The target is a DNA-binding protein from Bacillota, and the binder is an 88-residue minibinder.

Target sequence: MQKIKVCNSLAKIRKSKGYTQIQLSELTGISQQYISSVERGIIVPTIQRAIQLAEVLGECYGNIFYKCIKG
Starting binder sequence: SLSAADELRTLAQQMADLNLYFVQSNPKVSSERRERFESIYRRIEAAVTGNSADPEELEELFEELDAAFQEILEELEELEAADEEEAA

Folding the sequences together gives this model.
């Protein structure tokens, strides 16, 4: 049975906008460790944090966080 | 017509769905914290489905949901730190 997971393109989008994790941390107020954990797929952000990231990156949240099939 | 507030509510609900899936699929989440999160999620679902949601009430429910989810994230972070200490 395929396993559905929460995936993210946060690192890809962050890098495409020219931000380091530290720079994104400074812009959002979210710790660098939190951002790293999200990018690694260890955690999914809270609703508030997901909105903050989407706003700073200028992206629809659905381009950043979404359900995916991992096999 | 849809307002900016309606669009933000839709976004919050979509993220709540992703958060629910994470909580339900992660074996490290304690059953007590999972059940607390799920209880709040069901209240949001009922309010949205019933078309009875006062915007302020719904906003408070989303804040409660985020607080419950944050406790789950803190639990997972503590477990990760303990594992790293043990491995070191």
């Amino acid at each position: 049975m395929q396993k559905i997971k929460v995936c993210n393109s946060l690192a890809k989008i962050r890098k495409s906008k020219g931000y380091t994790q530290i720079q994104l941390s400074e812009l959002t107020g979210i710790s660098q460790q939190y951002i790293s954990s999200v990018e690694r797929g260890i955690i999914v952000p809270t609703i508030q944090r997901a909105i903050q990231l989407a706003e700073v990156l200028g992206e629809c949240y659905g381009n950043i966080f979404y359900k995916c099939i991992k096999g | 017509s849809l307002s900016a507030a309606d669009e933000l509510r839709t976004l919050a609900q979509q993220m709540a769905d992703l958060n629910l899936y994470f909580v339900q699929s992660n074996p490290k989440v304690s059953s007590e914290r999972r059940e607390r999160f799920e209880s709040i999620y069901r209240r949001i679902e009922a309010a949205v489905t019933g078309n009875s949601a006062d915007p302020e009430e719904l906003e408070e429910l989303f804040e409660e949901l985020d607080a419950a989810f944050q406790e789950i994230l803190e639990e997972l972070e503590e477990l990760e730190a303990a594992d790293e200490e043990e491995a070191a």

Everything said here about structure, contacts and binding comes from computation; none of it has been measured.

## Asn19 to Gln

Asn19 sits on the binder's first helix, where it makes only slight contact with the target's Val44, Pro45, Thr46 and Ile47. Gln carries the same amide on a side chain one carbon longer. How does Asn19 to Gln alter the way the binder recognises the target?

Predicted recognition is about unchanged, so the parent sequence stays as it is. In the model, Gln19 hydrogen-bonds to the backbone of the target's Pro45, and the binder's Met15 now reaches Pro45 too. Meanwhile, the binder's Phe62 loses its contact with Ile47. Gains and losses may roughly cancel.

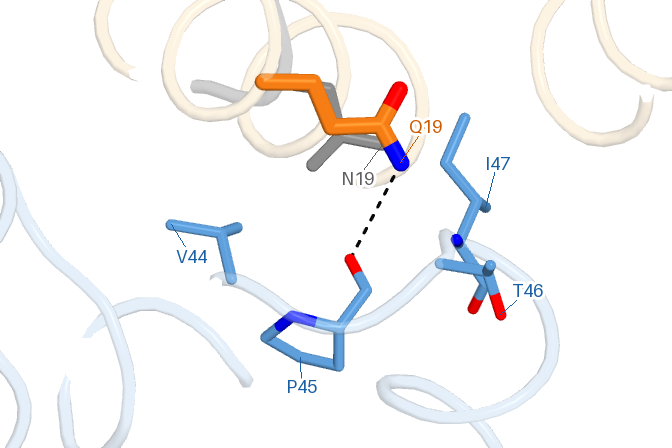
Close-up of Asn19 to Gln, with the old side chain in gray, the new one in orange and the target's Val44, Pro45, Thr46 and Ile47 in blue. In every panel, a dashed line is a polar contact in that particular model; the text counts only contacts that most of the models share.

## Gln70 to Glu

Gln70 lies on the binder's third helix and only grazes the target's Thr46, a loop residue. Glu is nearly the same size but brings a negative charge. Say whether Gln70 to Glu hurts or helps the binder's binding to the target.

It helps, according to the prediction, and Glu70 joins the parent sequence. The new side chain rests more firmly against Thr46. The charge itself may also suit a target rich in Lys and Arg, although the model shows no salt bridge at this position.

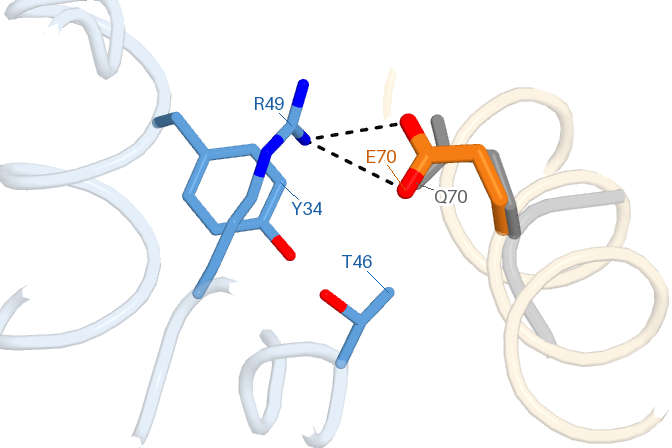
Close-up of Gln70 to Glu, with the target's Tyr34, Thr46 and Arg49.

## Leu11 to Arg

Near the start of the first helix, the binder's Leu11 lies against the target's Tyr61, a helix residue with a broad aromatic ring. Arg is longer and positively charged. In what direction, if any, would Leu11 to Arg move binding to the target?

Downward, by prediction, so Leu11 stays. Arg11 still touches Tyr61 and gains a hydrogen bond to it through its own backbone, and the binder's Gln14 hydrogen-bonds to Tyr61 as well. But Met15 shifts, losing Ile51 and Tyr61 while picking up Pro45 and Ala50. A likely reason for the setback is that a charged side chain suits this greasy patch less well than Leu.

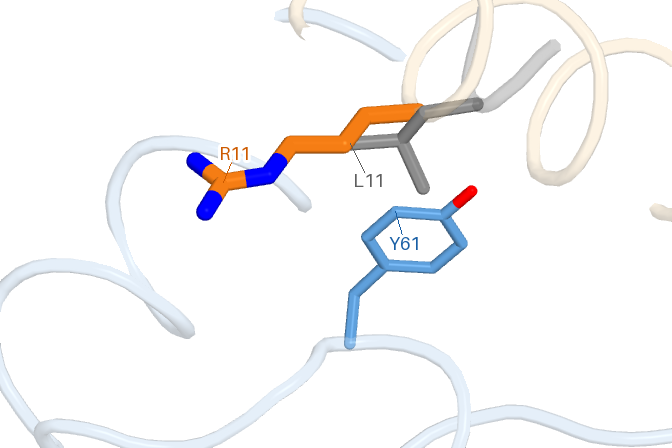
Close-up of Leu11 to Arg, with the target's Tyr61.

## Tyr21 to Phe

Tyr21, further along the first helix, hydrogen-bonds to the backbone of the target's Ile4 and lies against Ile4, Lys5 and Lys67. Phe keeps the ring but drops the hydroxyl, and with it that hydrogen bond. Should Tyr21 to Phe go into the affinity-maturation round?

Yes; it is predicted to boost binding, and Phe21 is carried forward. The ring keeps its contacts with Ile4, Lys5 and Lys67 and adds the target's Val6. Perhaps a purely greasy ring fits better here than one with a polar group to satisfy, enough to outweigh the lost hydrogen bond.

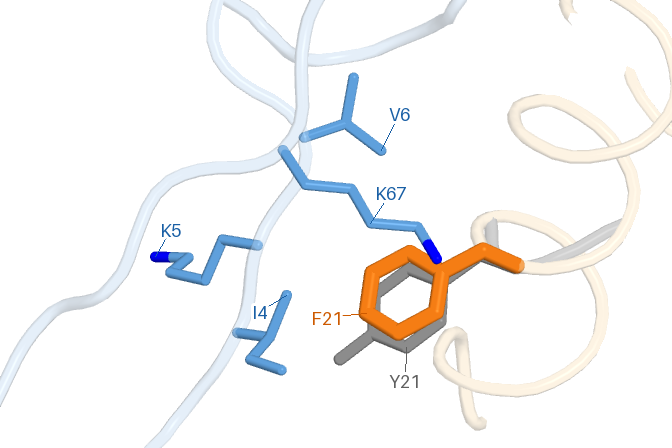
Close-up of Tyr21 to Phe, with the target's Ile4, Lys5, Val6 and Lys67.

## Ala12 to Met with Phe69 to Ile

This variant carries two substitutions. On the first helix, Ala12 makes only slight contact with the target's Ile47. On the third, Phe69 lies against the loop residues Val44, Pro45 and Thr46. Indicate whether Ala12 to Met and Phe69 to Ile together raise, lower or preserve binding to the target.

They lower it, and by a large margin in the prediction; neither is kept. Met12 does gain a fuller contact with Ile47, but Ile69 gives up all three loop residues and touches Ile43 instead. The binder's Leu18 also loses the target's Tyr66. Ile's smaller, non-aromatic side chain may cover the loop poorly, though the pair was made together and the blame cannot be divided.

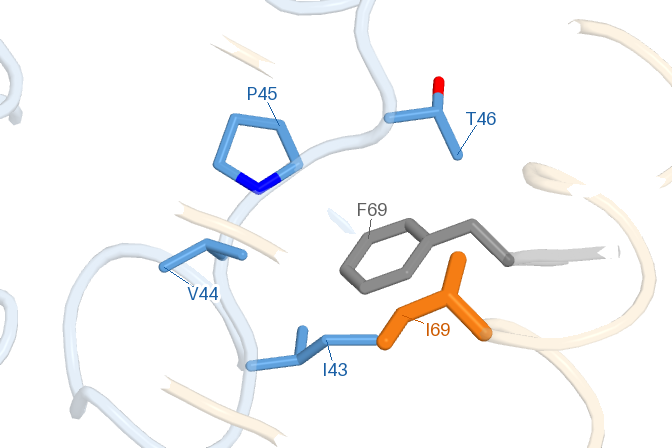
Close-up of Phe69 to Ile, with the target's Ile43, Val44, Pro45 and Thr46.

## Ala16 to Lys

Ala16 is in the middle of the first helix, close enough to the target's Ile47 for only slight contact. Lys is much longer and positively charged. Is Ala16 to Lys likely to make the binder stickier toward the target?

No, it is likely much less sticky by prediction, and Ala16 remains. Lys16 has the same slight contact with Ile47 as before, so the contacts do not explain the size of the drop. One possibility is that this spot has little room for a long, charged side chain.

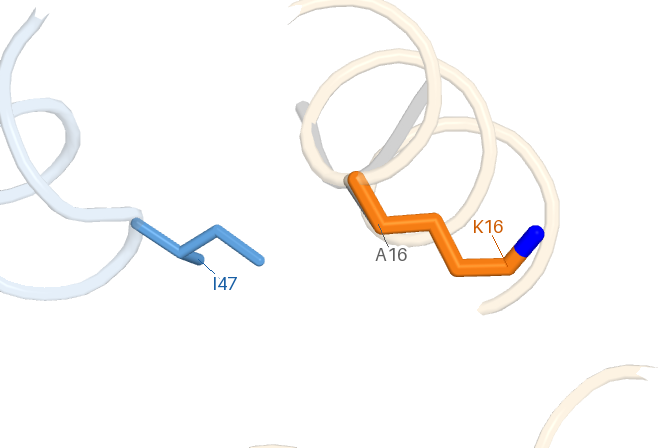
Close-up of Ala16 to Lys, with the target's Ile47.

## Phe62 to Leu

Phe62, on the third helix, lies against the target's Ile47. Leu is also greasy, but smaller and without a ring. How does Phe62 to Leu alter the way the binder recognises the target?

Hardly at all: predicted recognition is about the same, and the parent sequence keeps Phe62. Leu62 now only grazes Ile47, while the binder's Gln14 gains contact with the target's Tyr61. The ring at position 62 may contribute little that a smaller greasy side chain cannot supply.

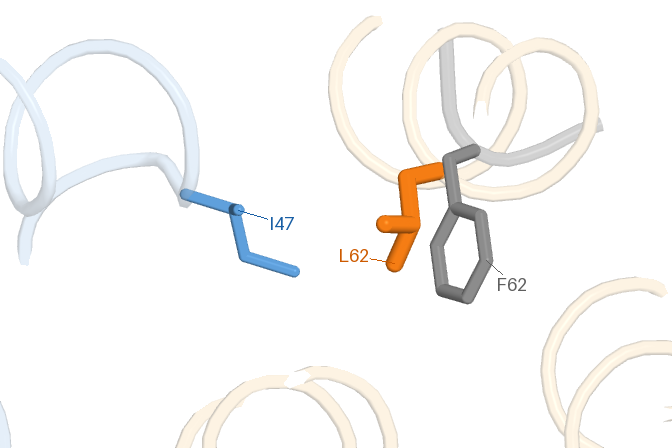
Close-up of Phe62 to Leu, with the target's Ile47.

## Asn19 to Gln, with Phe21 and Glu70 in place

The same substitution meets a changed parent sequence. With Phe21 and Glu70 present, Asn19 itself hydrogen-bonds to the backbone of the target's Pro45. Say whether Asn19 to Gln hurts or helps the binder's binding to the target.

It hurts, and the predicted loss is large, so Asn19 stays. Gln19 makes the same hydrogen bond to Pro45, so the extra length brings no new bond. Around it, Met15 gains Pro45 and Ala50 but loses Ile51, Leu18 loses Tyr61, and Phe21 loses Val6. The longer side chain may disturb its greasy neighbours on the helix.

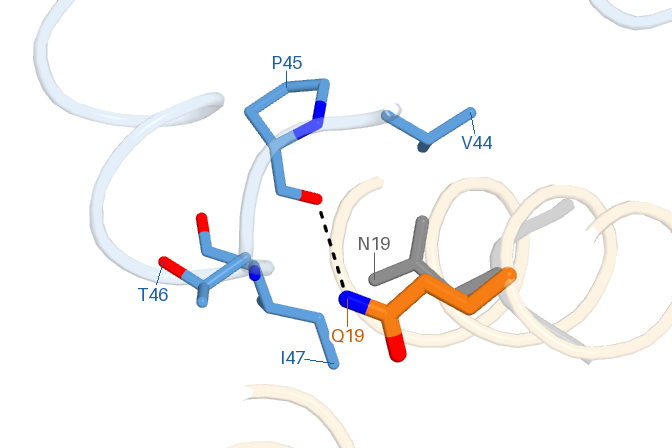
Close-up of Asn19 to Gln, with the target's Val44, Pro45, Thr46 and Ile47.

## Glu80 to Asp

Glu80 is toward the end of the third helix and has no steady contact with the target. Asp carries the same negative charge on a shorter side chain. In what direction, if any, would Glu80 to Asp move binding to the target?

Upward, by prediction, and Asp80 is carried forward. It forms a salt bridge with the target's Arg40 and lies against Ile42. The gain plausibly comes from pairing opposite charges, which the longer Glu does not achieve from this position.

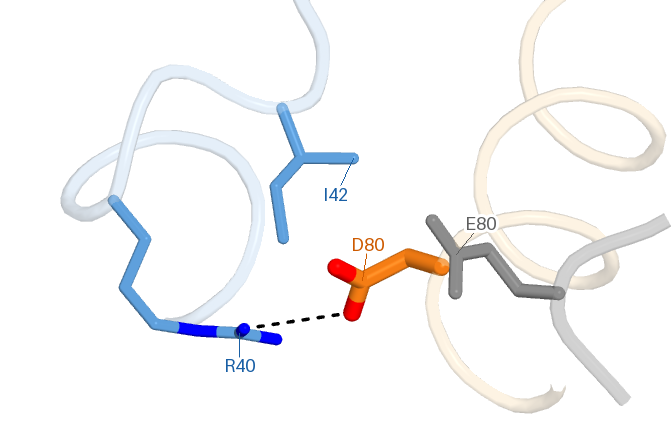
Close-up of Glu80 to Asp, with the target's Arg40 and Ile42.

## Ala12 to Lys with Glu77 to Met

Here again two substitutions arrive together. Ala12, on the first helix, has only slight contact with the target's Ile47. Glu77, on the third, lies against Ser37 and Ile43. Should Ala12 to Lys and Glu77 to Met go into the affinity-maturation round?

Yes; the pair is predicted to boost binding, and both join the parent sequence. Lys12 rests against Ile47 and Ile51, while Met77 keeps Ser37 and Ile43 and adds Gln33 and Tyr34. Elsewhere, Met15 gains Ala50 and Leu73 gains Pro45. Broader greasy contact is a reasonable explanation, but this variant alone cannot say which substitution matters more.

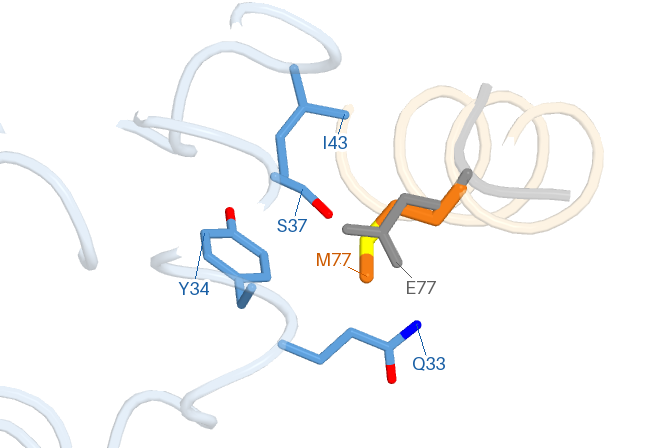
Close-up of Glu77 to Met, with the target's Gln33, Tyr34, Ser37 and Ile43.

## Leu73 to Asn

Leu73, on the third helix, lies against the target's Tyr34, Ile43 and Pro45. Asn is of similar size but polar. Indicate whether Leu73 to Asn raises, lowers or preserves binding to the target.

It roughly preserves it, by prediction, and the parent sequence keeps Leu73. Asn73 holds on to Ile43, hydrogen-bonds to Tyr34 and makes another hydrogen bond to the backbone of Val44. It looks like an even trade, with polar contacts standing in for lost greasy ones.

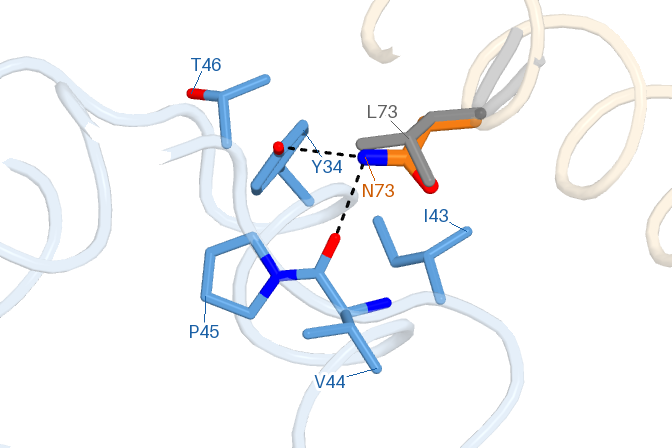
Close-up of Leu73 to Asn, with the target's Tyr34, Ile43, Val44, Pro45 and Thr46.

## Phe69 to Met with Glu84 to Arg

Both substitutions fall on the third helix. Phe69 covers the loop residues Val44, Pro45 and Thr46, and Glu84 forms a salt bridge with the target's Arg40. Is changing Phe69 to Met and Glu84 to Arg likely to make the binder stickier toward the target?

No, stickiness is likely about unchanged by prediction, and neither substitution is kept. Met69 touches only Thr46, and Arg84 puts a positive charge close to Arg40, where like charges should repel. Those contacts would suggest a loss, so they do not explain the result. Nor can the variant show whether each change is harmless or one offsets the other.

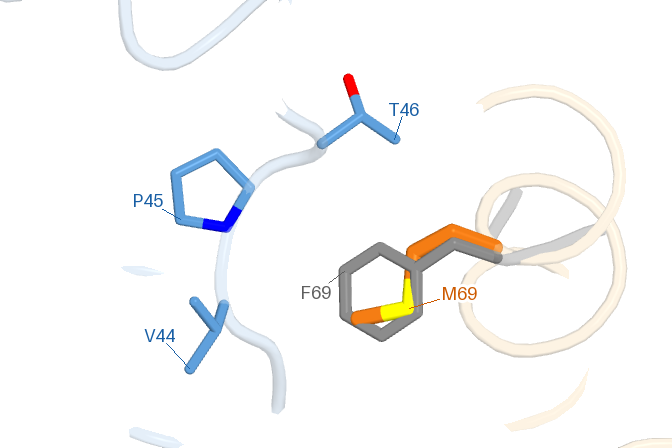
Close-up of Phe69 to Met, with the target's Val44, Pro45 and Thr46.

## Ala16 to Gly

Ala16, with its slight contact to the target's Ile47, is now trimmed instead of enlarged: Gly has no side chain beyond a hydrogen. How does Ala16 to Gly alter the way the binder recognises the target?

Predicted recognition worsens badly, and Ala16 stays. Gly16 still grazes Ile47, but nearby Leu18 loses the target's Tyr66 and Asn19 loses its hydrogen bond to the backbone of Pro45. Gly makes helices more flexible, which may loosen the way the neighbouring side chains are held.

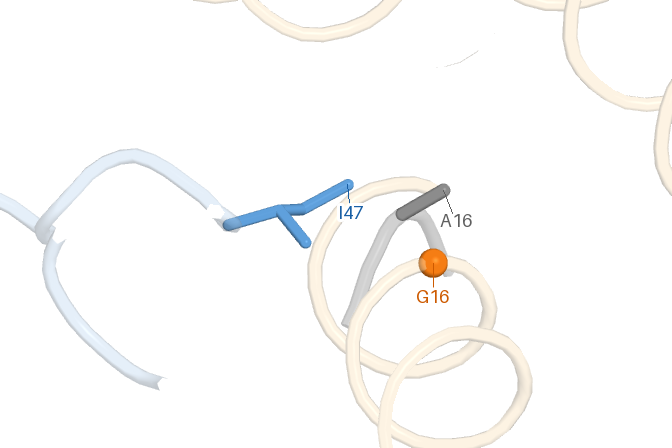
Close-up of Ala16 to Gly, with the target's Ile47.

## Met77 to Thr

Met77 came in alongside Lys12. It reaches the target's Gln33, Tyr34, Ser37 and Ile43, and here it is changed alone. Thr is shorter and partly polar. Say whether Met77 to Thr hurts or helps the binder's binding to the target.

It hurts, by prediction, so Met77 stays. Thr77 touches only Ile43. The shorter side chain probably cannot cover the same stretch of the target's helix. With Lys12 unchanged, this result ties some of the parent sequence's predicted strength to Met77 itself.

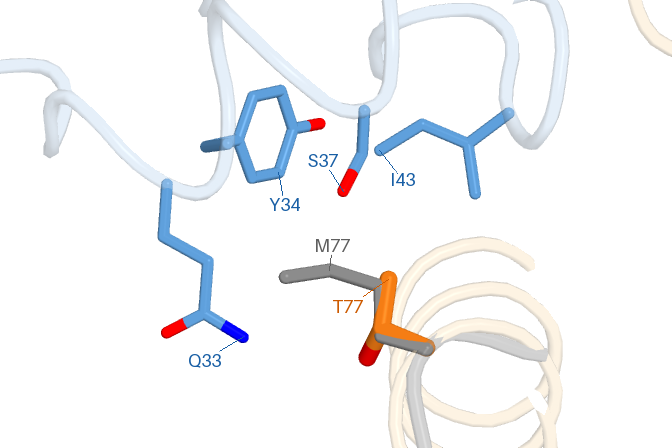
Close-up of Met77 to Thr, with the target's Gln33, Tyr34, Ser37 and Ile43.

## Ala16 to His

At position 16 once more, Ala's slight contact with the target's Ile47 is the point of departure. His is bulkier, with a polar ring. In what direction, if any, would Ala16 to His move binding to the target?

Sharply downward, by prediction, and Ala16 is retained. The model does not settle on a reliable arrangement of the two proteins, so there are no new contacts worth reading. A bulky polar ring may simply not fit here.

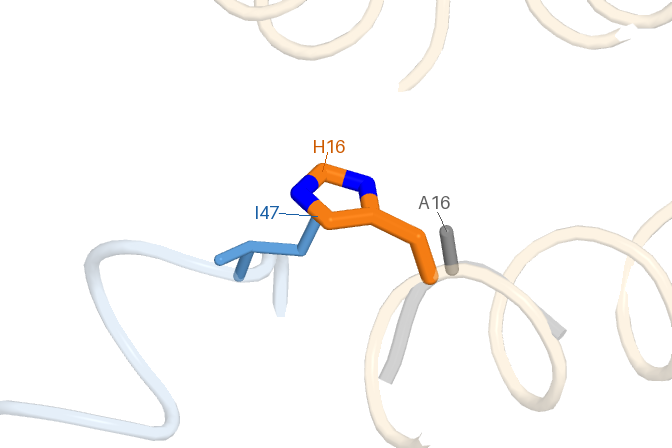
Close-up of Ala16 to His, with the variant laid onto the earlier design's pose and the target's Ile47 shown.

## Ala16 to Pro

The starting point is again Ala16 and its light touch on the target's Ile47. Pro is compact, but its ring restricts the backbone. Should Ala16 to Pro go into the affinity-maturation round?

No; it is predicted to undermine binding severely, and Ala16 stays. The binder takes up a different pose, in which Pro16 has no steady contact with the target. Pro commonly breaks or kinks a helix when placed mid-helix, which is a likely cause.

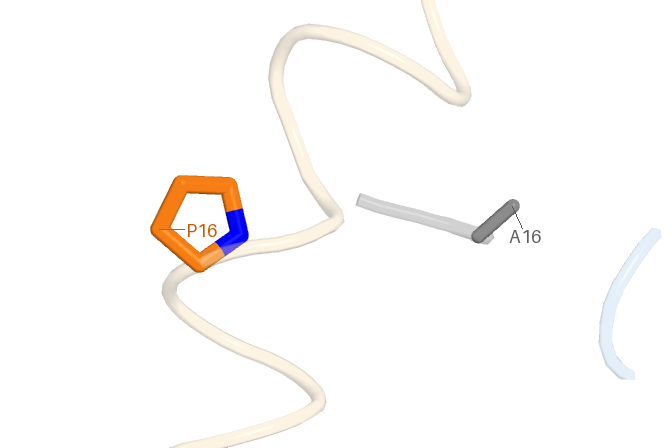
Close-up of Ala16 to Pro, with the old binder laid onto the new pose; no target residue is close enough to be drawn.

## Asp66 to Glu

Asp66, on the third helix, lies against the target's Thr46 and Ile47 and hydrogen-bonds to the backbone of Ile47 and Gln48. Glu has the same charge and one more carbon. Indicate whether Asp66 to Glu raises, lowers or preserves binding to the target.

It lowers it, and the predicted drop is large; Asp66 stays. Glu66 retains every one of those contacts. The losses appear further along the helix, where Glu70 leaves Thr46 and Glu84 loses its salt bridge with Arg40. Fitting in the longer side chain may shift the helix slightly.

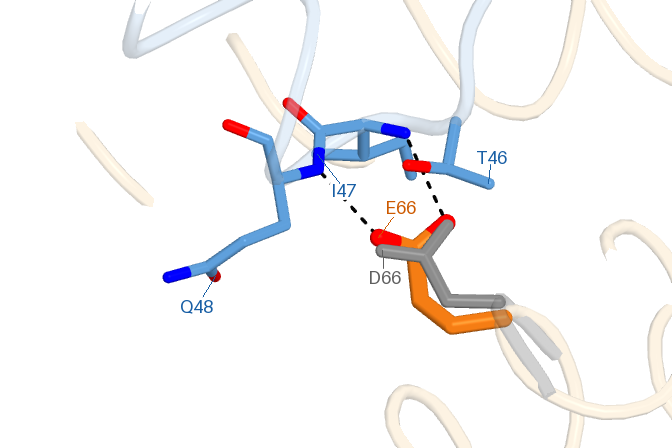
Close-up of Asp66 to Glu, with the target's Thr46, Ile47 and Gln48.

## Asn19 to Gln, with Lys12, Met77 and Asp80 also in place

The parent sequence has changed again since this substitution was last made. Asn19 still hydrogen-bonds to the backbone of the target's Pro45. Is Asn19 to Gln likely to make the binder stickier toward the target?

No, likely less sticky, by prediction, and Asn19 stays. Gln19 makes the same hydrogen bond, so the contacts do not account for the decline. The extra length may cost something without earning a new interaction.

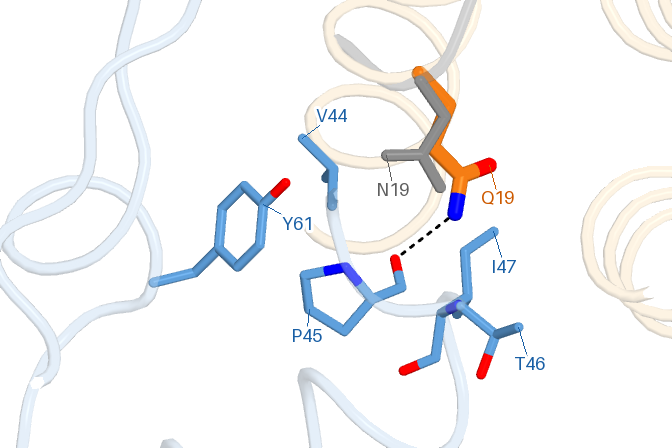
Close-up of Asn19 to Gln, with the target's Val44, Pro45, Thr46, Ile47 and Tyr61.

## The best design and what the target wants

The best design overall carries five substitutions relative to the start: Ala12 to Lys, Tyr21 to Phe, Gln70 to Glu, Glu77 to Met and Glu80 to Asp. It is predicted to bind far better than the starting design.

Final binder sequence: SLSAADELRTLKQQMADLNLFFVQSNPKVSSERRERFESIYRRIEAAVTGNSADPEELEELFEELDAAFEEILEELMELDAADEEEAA

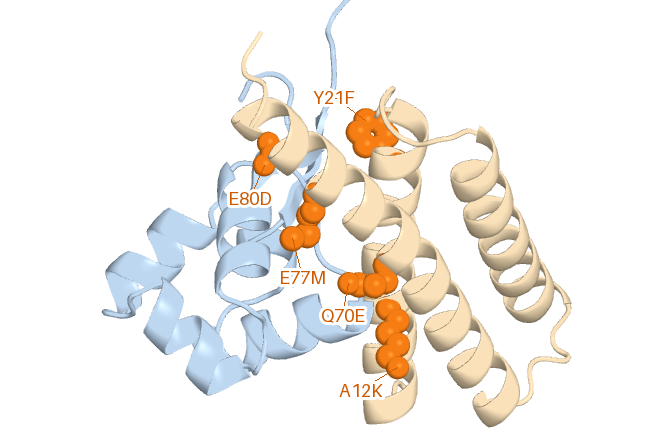
The whole final complex, with the target in pale blue, the binder in pale orange and the side chains that differ from the start as orange spheres.

The predictions favor a binder that lays two helices over a largely greasy surface and places a few polar groups precisely. On the first helix, Leu11 is favored over Arg beside the target's Tyr61, and Phe21 over Tyr beside Ile4, Lys5, Val6 and Lys67. Met15, Leu18 and Phe22 add greasy contacts but are never themselves changed.

On the third helix, position 77 favors a long, greasy side chain: Met reaches Gln33, Tyr34, Ser37 and Ile43, and Thr does worse. Positions 62 and 73 are more forgiving, since Leu and Asn respectively leave predicted binding about the same.

Acidic side chains also have their places. Glu70 is favored over Gln near Thr46, and Asp80 over Glu, where it can pair with Arg40. Asp66 is worth keeping for its hydrogen bonds to the backbone of Ile47 and Gln48, as even Glu brings a large predicted loss.

What should be avoided? Above all, changing Ala16: Lys, Gly, His and Pro all bring large predicted losses, even though Ala16 itself hardly meets the target. Asn19 is best left alone as well, because Gln is neutral in the starting design but harmful in both later ones.

Some questions stay open. Lys12 is only ever introduced with Met77, so its own share is unknown. Phe69 covers Val44, Pro45 and Thr46, but its two replacements each came with another change: Ile with Met12 brought a large loss, and Met with Arg84 made little difference. That second pairing also leaves the value of Glu84's salt bridge with Arg40 uncertain.